# A Nanobody Against a DUF2934 Domain-Containing Protein

The target, a DUF2934 domain-containing protein from Chromatiaceae: MNVDPNDSPTPEQRHEMIEIAAYYLAECRGFSSEEAESDWFAAERVIDALIAERRLDRSMERERRSVAIRNALVIQES

The starting nanobody: QVKLQESGGGLVQPGESLTLSCAVSVRIFSTALLGWYRQAPGKQREMVASISVTGLINYLDSVKGRFTVSRDNTKNTVKLQMNSLKPEDTAIYYCNAGRFGGPRLVDYWGQGTQVTVSS

The predicted pose of the binder on its target:
């Protein structure tokens, strides 16, 4: 055990957060398999930034997590 | 494990109504494009209705004005209200969730519920 386990999302939680972020990016672009990979990696960058900024953590409820992610994506798009 | 389970299908007369319901696991419900597809014997599966997490809705042209898709965030269900049913609506109706499972979009399907409209 070598990282702040009470603050940082687990690898499984991180993956789920990327799924959420990728969904919102795809929704904005009109869901396309051709853009899916690009949306995924853009989502990964956003999620990792939010984790580094401590805006996503291990204990956050799923709904609040989704709201935080959506809000971050709106800022990034503008 | 991902679960989508449909209910509400049946046999009806032309002009009658049915409501289909789909229970969606909590993990999927808030992270997927949800919708309904149908497949008649010998035909390709076709999208009937979809509803996004933010409430964007699309319909197959032939069902517009007759079918209404909705989501219930408290029960994690998506519903399809089917009014003015016609024999051509006869099909197996599938609940669908399109979501990321990695860098690709993946579709998840229920087992289907039969809707039969007498000819």
């Amino acid at each position: 055990m070598n990282v702040d386990p009470n603050d940082s999302p687990t690898p499984e939680q991180r993956h789920e957060m990327i799924e959420i972020a990728a969904y919102y990016l795809a929704e904005c672009r009109g869901f396309s398999s051709e853009e899916a990979e690009s949306d995924w990696f853009a989502a990964e960058r956003v999620i990792d930034a939010l984790i580094a900024e401590r805006r996503l953590d291990r204990s956050m409820e799923r709904e609040r997590r989704s709201v935080a992610i959506r809000n971050a994506l709106v800022i990034q798009e503008s | 494990q991902v679960k989508l389970q449909e209910s509400g299908g049946g046999l009806v007369q032309p002009g009658e109504s049915l409501t289909l319901s789909c229970a969606v696991s909590v993990r999927i419900f808030s992270t997927a494009l949800l919708g309904w597809y149908r497949q008649a014997p010998g035909k390709q599966r076709e999208m009937v209705a979809s509803i996004s997490v933010t409430g964007l809705i699309n319909y197959l042209d032939s069902v517009k004005g007759r079918f209404t898709v909705s989501r219930d965030n408290t029960k994690n269900t998506v519903k399809l209200q089917m009014n003015s049913l016609k024999p051509e609506d006869t099909a197996i109706y599938y609940c669908n969730a399109g979501r990321f499972g990695g860098p690709r979009l993946v579709d998840y399907w229920g087992q289907g519920t039969q809707v039969t409209v007498s000819s």

The site was mostly helical, presenting aromatic Y23 and W40, small A22, A26 and A36, and acidic E19, E27 and E37, with F31 in a loop. The nanobody's CDR2 lay against target Y23 and E27, its CDR1 touched F31, and its CDR3 reached from E19 to F41.

All structures and binding effects here were predicted; no binder was made or tested. Numbering is sequential along each chain, without an antibody scheme. Every mutation was in the binder, and each trial was compared with the parent sequence, the best design up to that point.

## Trial 1: S52A

S52 in CDR2 packed against target E27 and hydrogen-bonded to it. Alanine was predicted to impair binding, and no reliable complex emerged. The lost hydroxyl had probably helped anchor the loop to the glutamate.

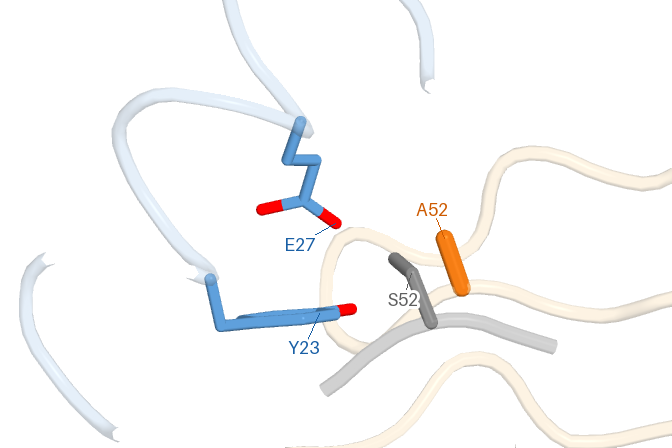
S52A near target Y23 and E27, with the old side chain gray, the new one orange and target residues blue. Dashes in these pictures mark polar contacts in a single prediction; the text counts only contacts that most of the models share.

## Trial 2: G102F and P103M

In CDR3, G102 grazed target H15 and W40, while P103 packed against E37, W40 and F41 and shared a backbone hydrogen bond with E37. The variant was predicted to bind far more weakly, and its placement was uncertain. Replacing both glycine and proline may have reshaped the loop.

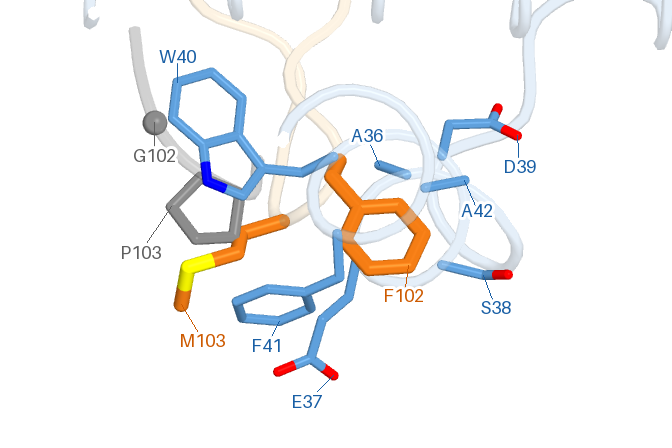
G102F and P103M laid onto the parent's pose, beside target E37, W40 and F41.

## Trial 3: A32S

A32 in CDR1 only brushed target Y23. Serine was predicted to improve binding and was carried forward. It too scarcely met Y23, but binder R27 gained a salt bridge to target E19, T54 reached target Y24 and L105 reached target F31, while S52 lost its packing against E27. The benefit therefore seemed indirect, perhaps a small shift in how the loops sat.

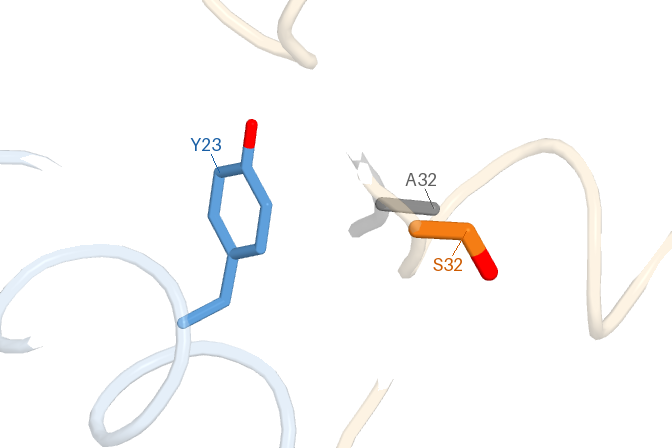
A32S beside target Y23.

## Trial 4: T31H and P103H

T31 in CDR1 lightly touched target E19, I20 and Y23; P103 lay against E37 and W40. The double mutant was superior by the score and became the parent sequence.

Binder H31 packed against target I20, Y23 and Y24 and hydrogen-bonded to S66, while H103 kept proline's contacts. Binder S52 regained its packing, though the new contacts of R27 and L105 disappeared. Fuller coverage of the tyrosine patch was a plausible cause, but neither mutation was isolated.

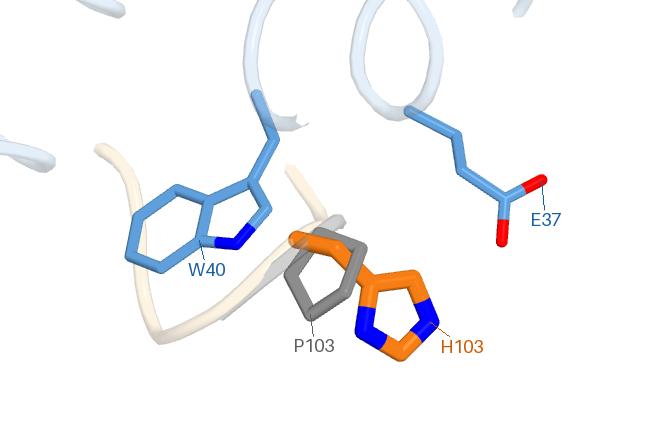
P103H beside target E37 and W40.

## Trial 5: V53I

V53 in CDR2 rested on target Y23 and Y24, its backbone hydrogen-bonded to Y23. With isoleucine, the nanobody was predicted to bind more weakly. Those contacts survived, and binder S32 added a backbone hydrogen bond to Y23, so the contacts did not explain the decline.

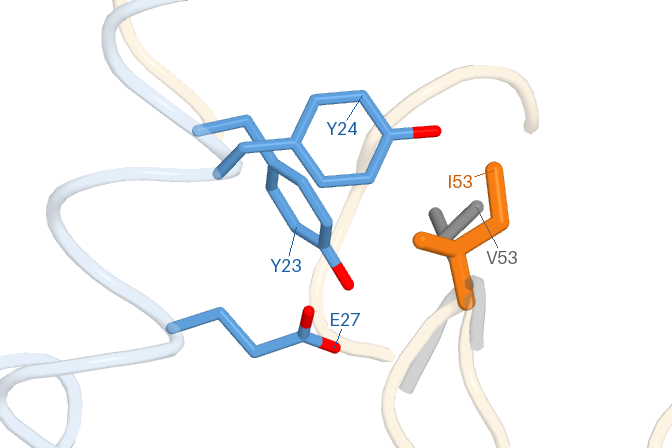
V53I beside target Y23, Y24 and E27.

## Trial 6: G102M and R104V

Both CDR3 residues were peripheral, G102 skimming target H15, E19 and W40, and R104 skimming A36. The pair was predicted to impair binding severely, leaving no dependable pose. The loop may have needed glycine's flexibility, or the acidic site may have favored arginine's charge.

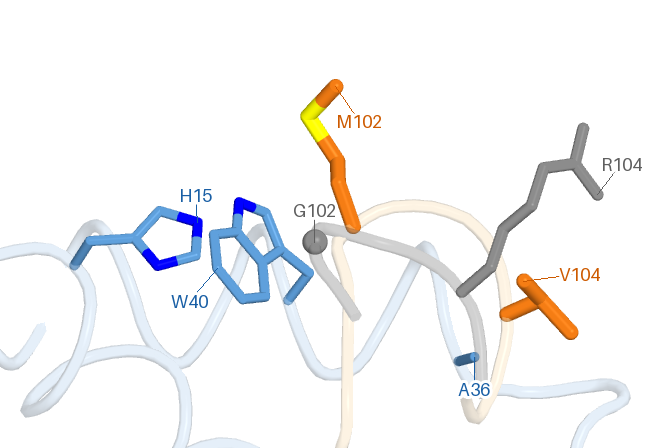
G102M and R104V near target H15, A36 and W40.

## Trial 7: H31F

Binder H31 covered target I20, Y23 and Y24 and hydrogen-bonded to S66. Phenylalanine left predicted binding about the same, and histidine stayed. The new ring kept the packing without the hydrogen bond, suggesting that covering the patch mattered more than reaching S66.

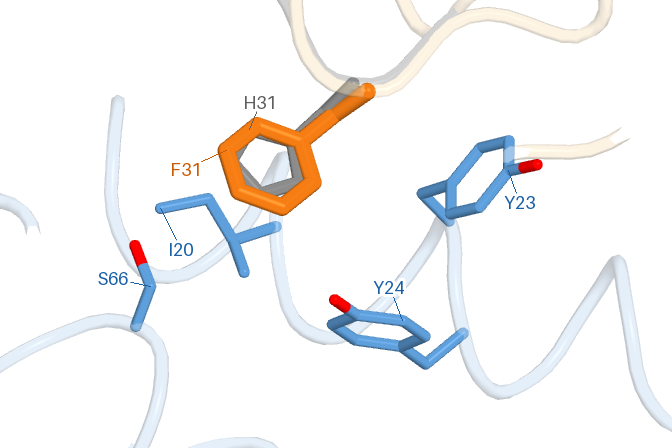
H31F among target I20, Y23, Y24 and S66.

## Trial 8: H31W and G102N

Binder H31 sat on the target's tyrosine patch, and G102 at the margin near H15, E19 and W40. This variant was inferior by the score. W31 packed against target I20, Y23, Y24 and S66, and N102 hydrogen-bonded to H15, but binder S52 lost its packing on E27 and V53 its packing on Y24. Either larger residue might have nudged CDR2 aside.

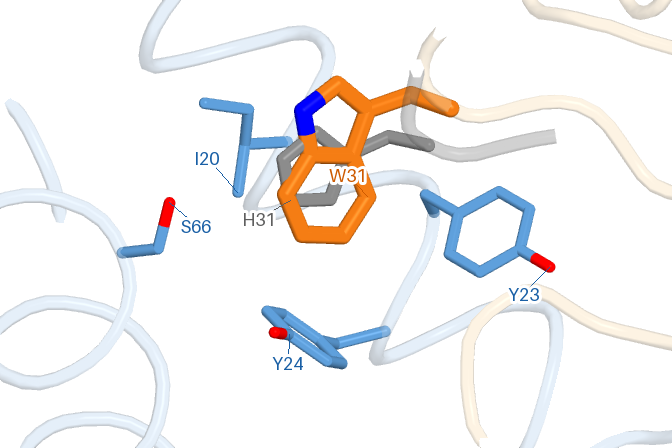
H31W among target I20, Y23, Y24 and S66.

## Trial 9: H31M

Methionine replaced the histidine lying on target I20, Y23 and Y24 and bonded to S66. The score was essentially unchanged, and the parent sequence was retained. M31 kept only the packing, so a flexible nonpolar chain apparently served as well as a ring.

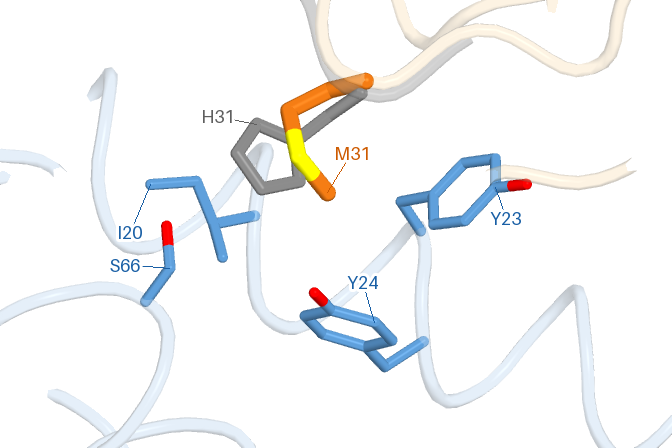
H31M among target I20, Y23, Y24 and S66.

## Trial 10: S32G and F100Y

Binder S32 grazed target Y23, whereas F100 in CDR3 nestled among A22, Y23, A26, A36 and W40. Much weaker binding was predicted, with no trustworthy complex. A hydroxyl may have been costly in that nonpolar pocket, although glycine could also have loosened CDR1.

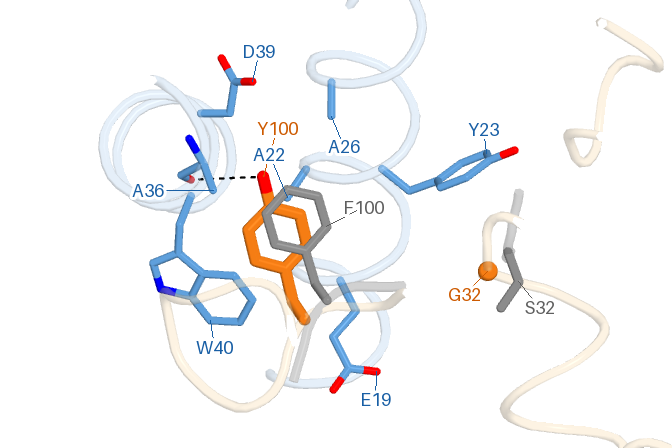
F100Y and S32G, with target A22, Y23, A26, A36 and W40.

## Trial 11: H31I and F100I

Binder H31 covered target I20, Y23 and Y24, and F100 filled the pocket between Y23 and W40. The isoleucine pair was far inferior by the score and could not be placed with confidence. Short, branched side chains probably filled one or both spaces less well than flat rings.

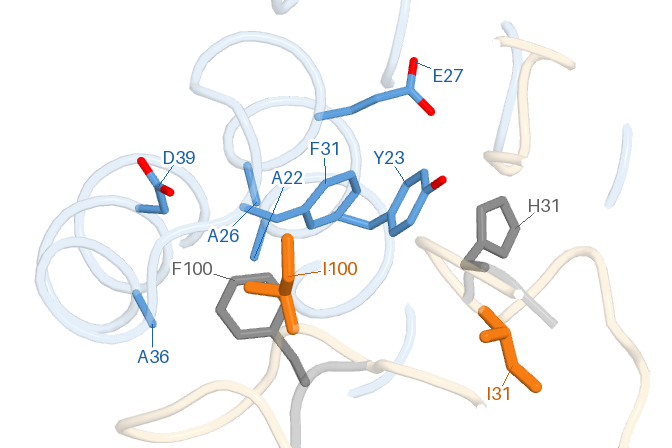
F100I and H31I laid onto the parent's pose, with target A22, Y23, A26 and A36.

## Trial 12: H103I

H103 packed against target E37 and W40 and shared a backbone hydrogen bond with E37. This single mutation was predicted to impair binding greatly, and the pose became uncertain. Since proline and histidine had both fitted, isoleucine's branching near the backbone may have disturbed the turn.

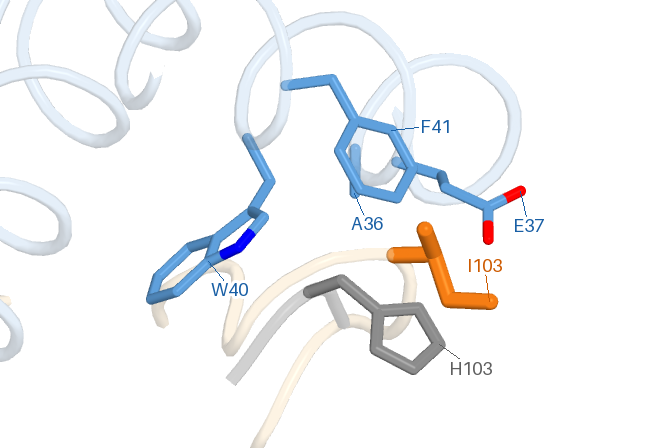
H103I laid onto the parent's pose, beside target A36, E37, W40 and F41.

## Trial 13: V53F and L105E

V53 lay on target Y23 and Y24, and L105 in CDR3 on A36. The variant was predicted to bind much more weakly and had no reliable pose. Phenylalanine may have crowded the tyrosines, while glutamate brought negative charge toward an already acidic surface; either could have been responsible.

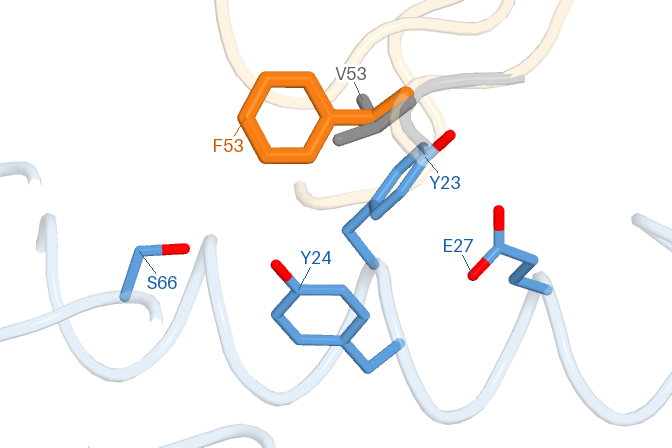
V53F beside target Y23, Y24, E27 and S66.

## Trial 14: L33Y and G102V

L33 in CDR1 packed against target F31, and G102 brushed H15, E19 and W40. Together the mutations were predicted to impair binding sharply, and no convincing complex formed. Tyrosine might have been too large beside target F31, or valine too restrictive for the CDR3 backbone.

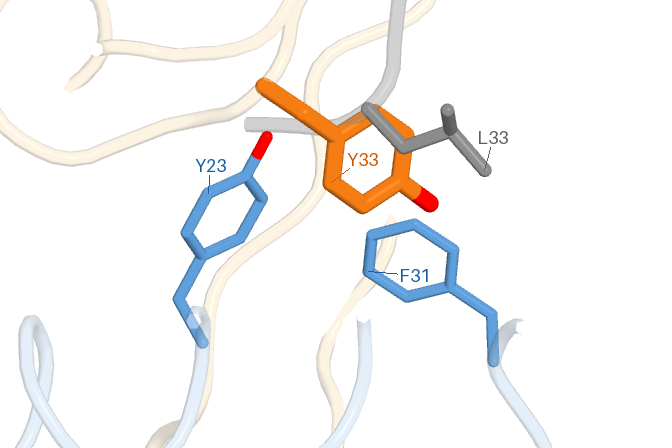
L33Y near target Y23 and F31.

## Trial 15: G98L and H103P

G98 in CDR3 had no consistent target contact, and H103 lay against E37 and W40. The variant was predicted to bind more tightly and became the parent sequence.

L98 packed against target F31, as did L105, joining L33 in a leucine cluster around the ring. The restored proline kept the backbone bond to E37 and the packing on W40. Better burial of target F31 was the likeliest explanation, though proline's share was not separated.

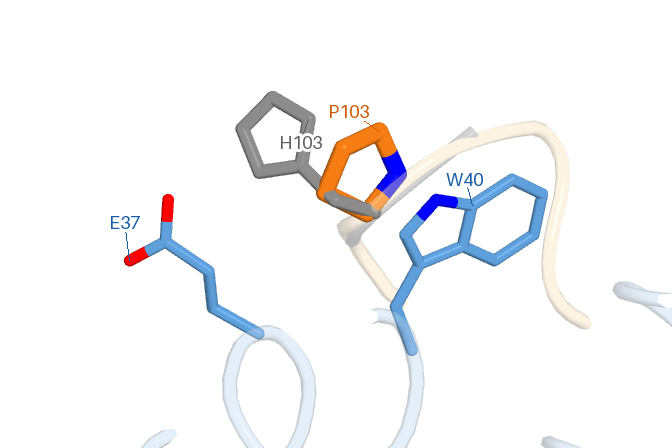
H103P beside target E37 and W40.

## Trial 16: L33P and F100Y

L33 touched target F31, and F100 occupied the pocket lined by A22, Y23, A26, A36 and W40. The score rated this variant far inferior.

P33 met target Y23 instead of F31. Y100 hydrogen-bonded to target E19 and the A36 backbone but left A26, and binder L98 gained a backbone bond to Y23. Binder H31, however, lost its packing on both tyrosines and a hydrogen bond to Y24. The new bonds apparently did not offset the disturbed packing, which either mutation could have caused.

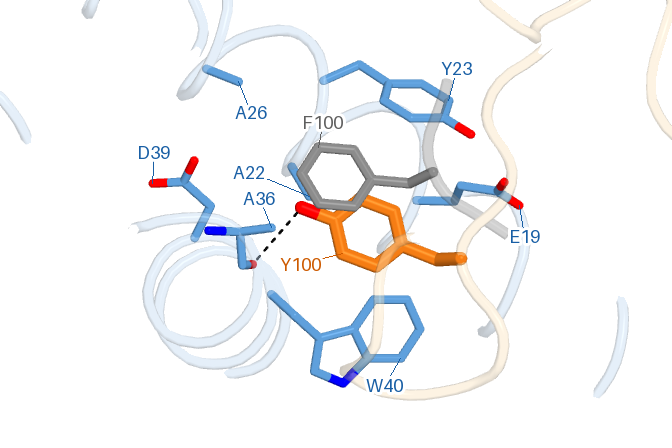
F100Y among target E19, A22, Y23, A26, A36 and W40.

## Trial 17: R99Y and P103D

R99 in CDR3 formed a salt bridge with target E19, while P103 packed on W40 and bonded to the E37 backbone. Predicted binding was far weaker, and the pose unreliable. Removing the arginine and adding an aspartate near E37 both probably worsened the electrostatic match.

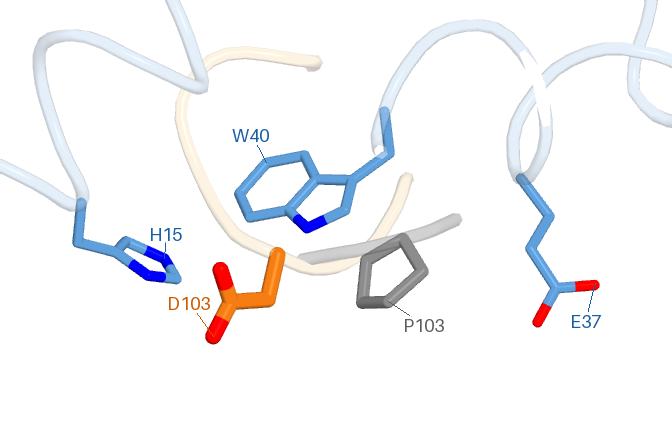
P103D laid onto the parent's pose, near target H15, E37 and W40.

## Trial 18: V53E and F100W

V53 packed against target Y23 and Y24, its backbone bonded to Y23 and E27; F100 filled the alanine-lined pocket. These mutations were predicted to impair binding substantially.

E53 traded packing on target Y24 for a hydrogen bond, and W100 reached E19 and D39 but left A26. Binder T54 and L56 lost packing, and P103 lost its backbone bond to E37. An oversized ring, an acid near E27, or both may have unseated the loops.

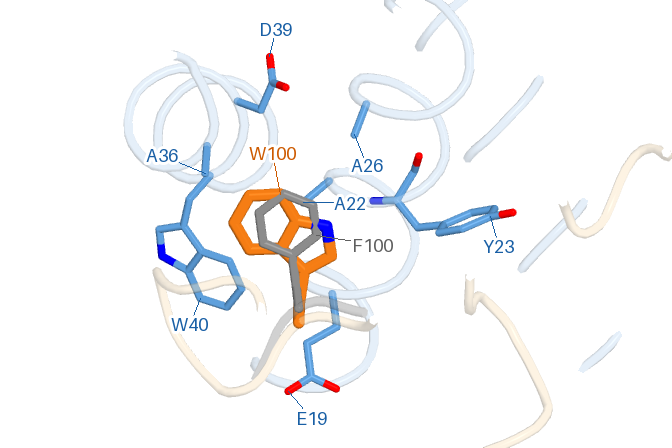
F100W among target E19, A22, Y23, A26, A36, D39 and W40.

## Trial 19: S32W and G102F

Binder S32 only skimmed target Y23, as G102 did H15 and W40. The variant was predicted to bind far more weakly. W32 made a backbone hydrogen bond to Y23 and F102 packed on H15 and W40, but V53 and T54 lost their backbone bonds to E27, and V53 left Y24. Bulk at the margins seemed to come at the expense of CDR2's fit.

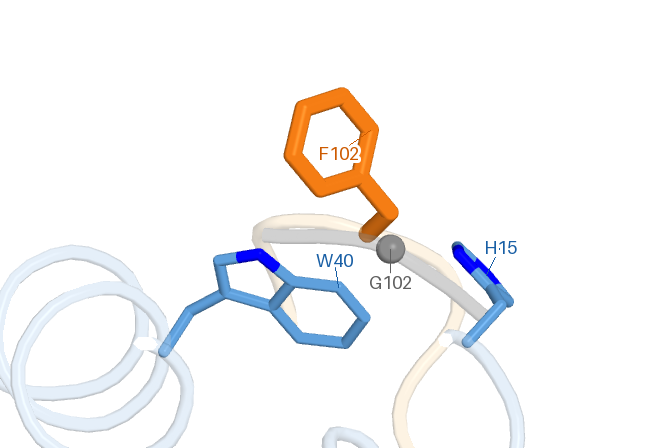
G102F beside target H15 and W40.

## What the target wants

The best design came from trial 15: QVKLQESGGGLVQPGESLTLSCAVSVRIFSHSLLGWYRQAPGKQREMVASISVTGLINYLDSVKGRFTVSRDNTKNTVKLQMNSLKPEDTAIYYCNALRFGGPRLVDYWGQGTQVTVSS

It carried T31H, A32S and G98L, was far superior to the start by the score, and had a confidently modelled interface.

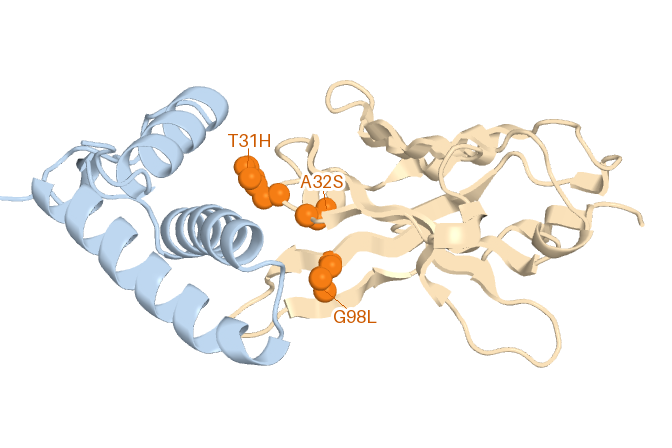
The final complex, target pale blue and binder pale orange, with side chains that differ from the start as orange spheres.

The predictions favored nonpolar coverage of three target patches. The pocket between Y23 and W40 suited phenylalanine at binder position 100. The I20, Y23 and Y24 surface accepted histidine, phenylalanine or methionine at 31, with valine at 53 alongside. Target F31 suited leucines at 33, 98 and 105.

Around these patches, the favored designs met target E27 with the hydroxyls of S52 and T54 and the packing of L56, E19 with R99, and the E37 backbone with proline or histidine at 103. They kept serine at 32 and glycine at 102.

Taken singly, alanine at 52 and isoleucine at 53 or 103 were changes to avoid. Replacing F100 or G102 and adding acidic residues also consistently fared poorly, though only in paired mutations. Extra contacts were no guarantee of tighter predicted binding, especially when existing packing was lost.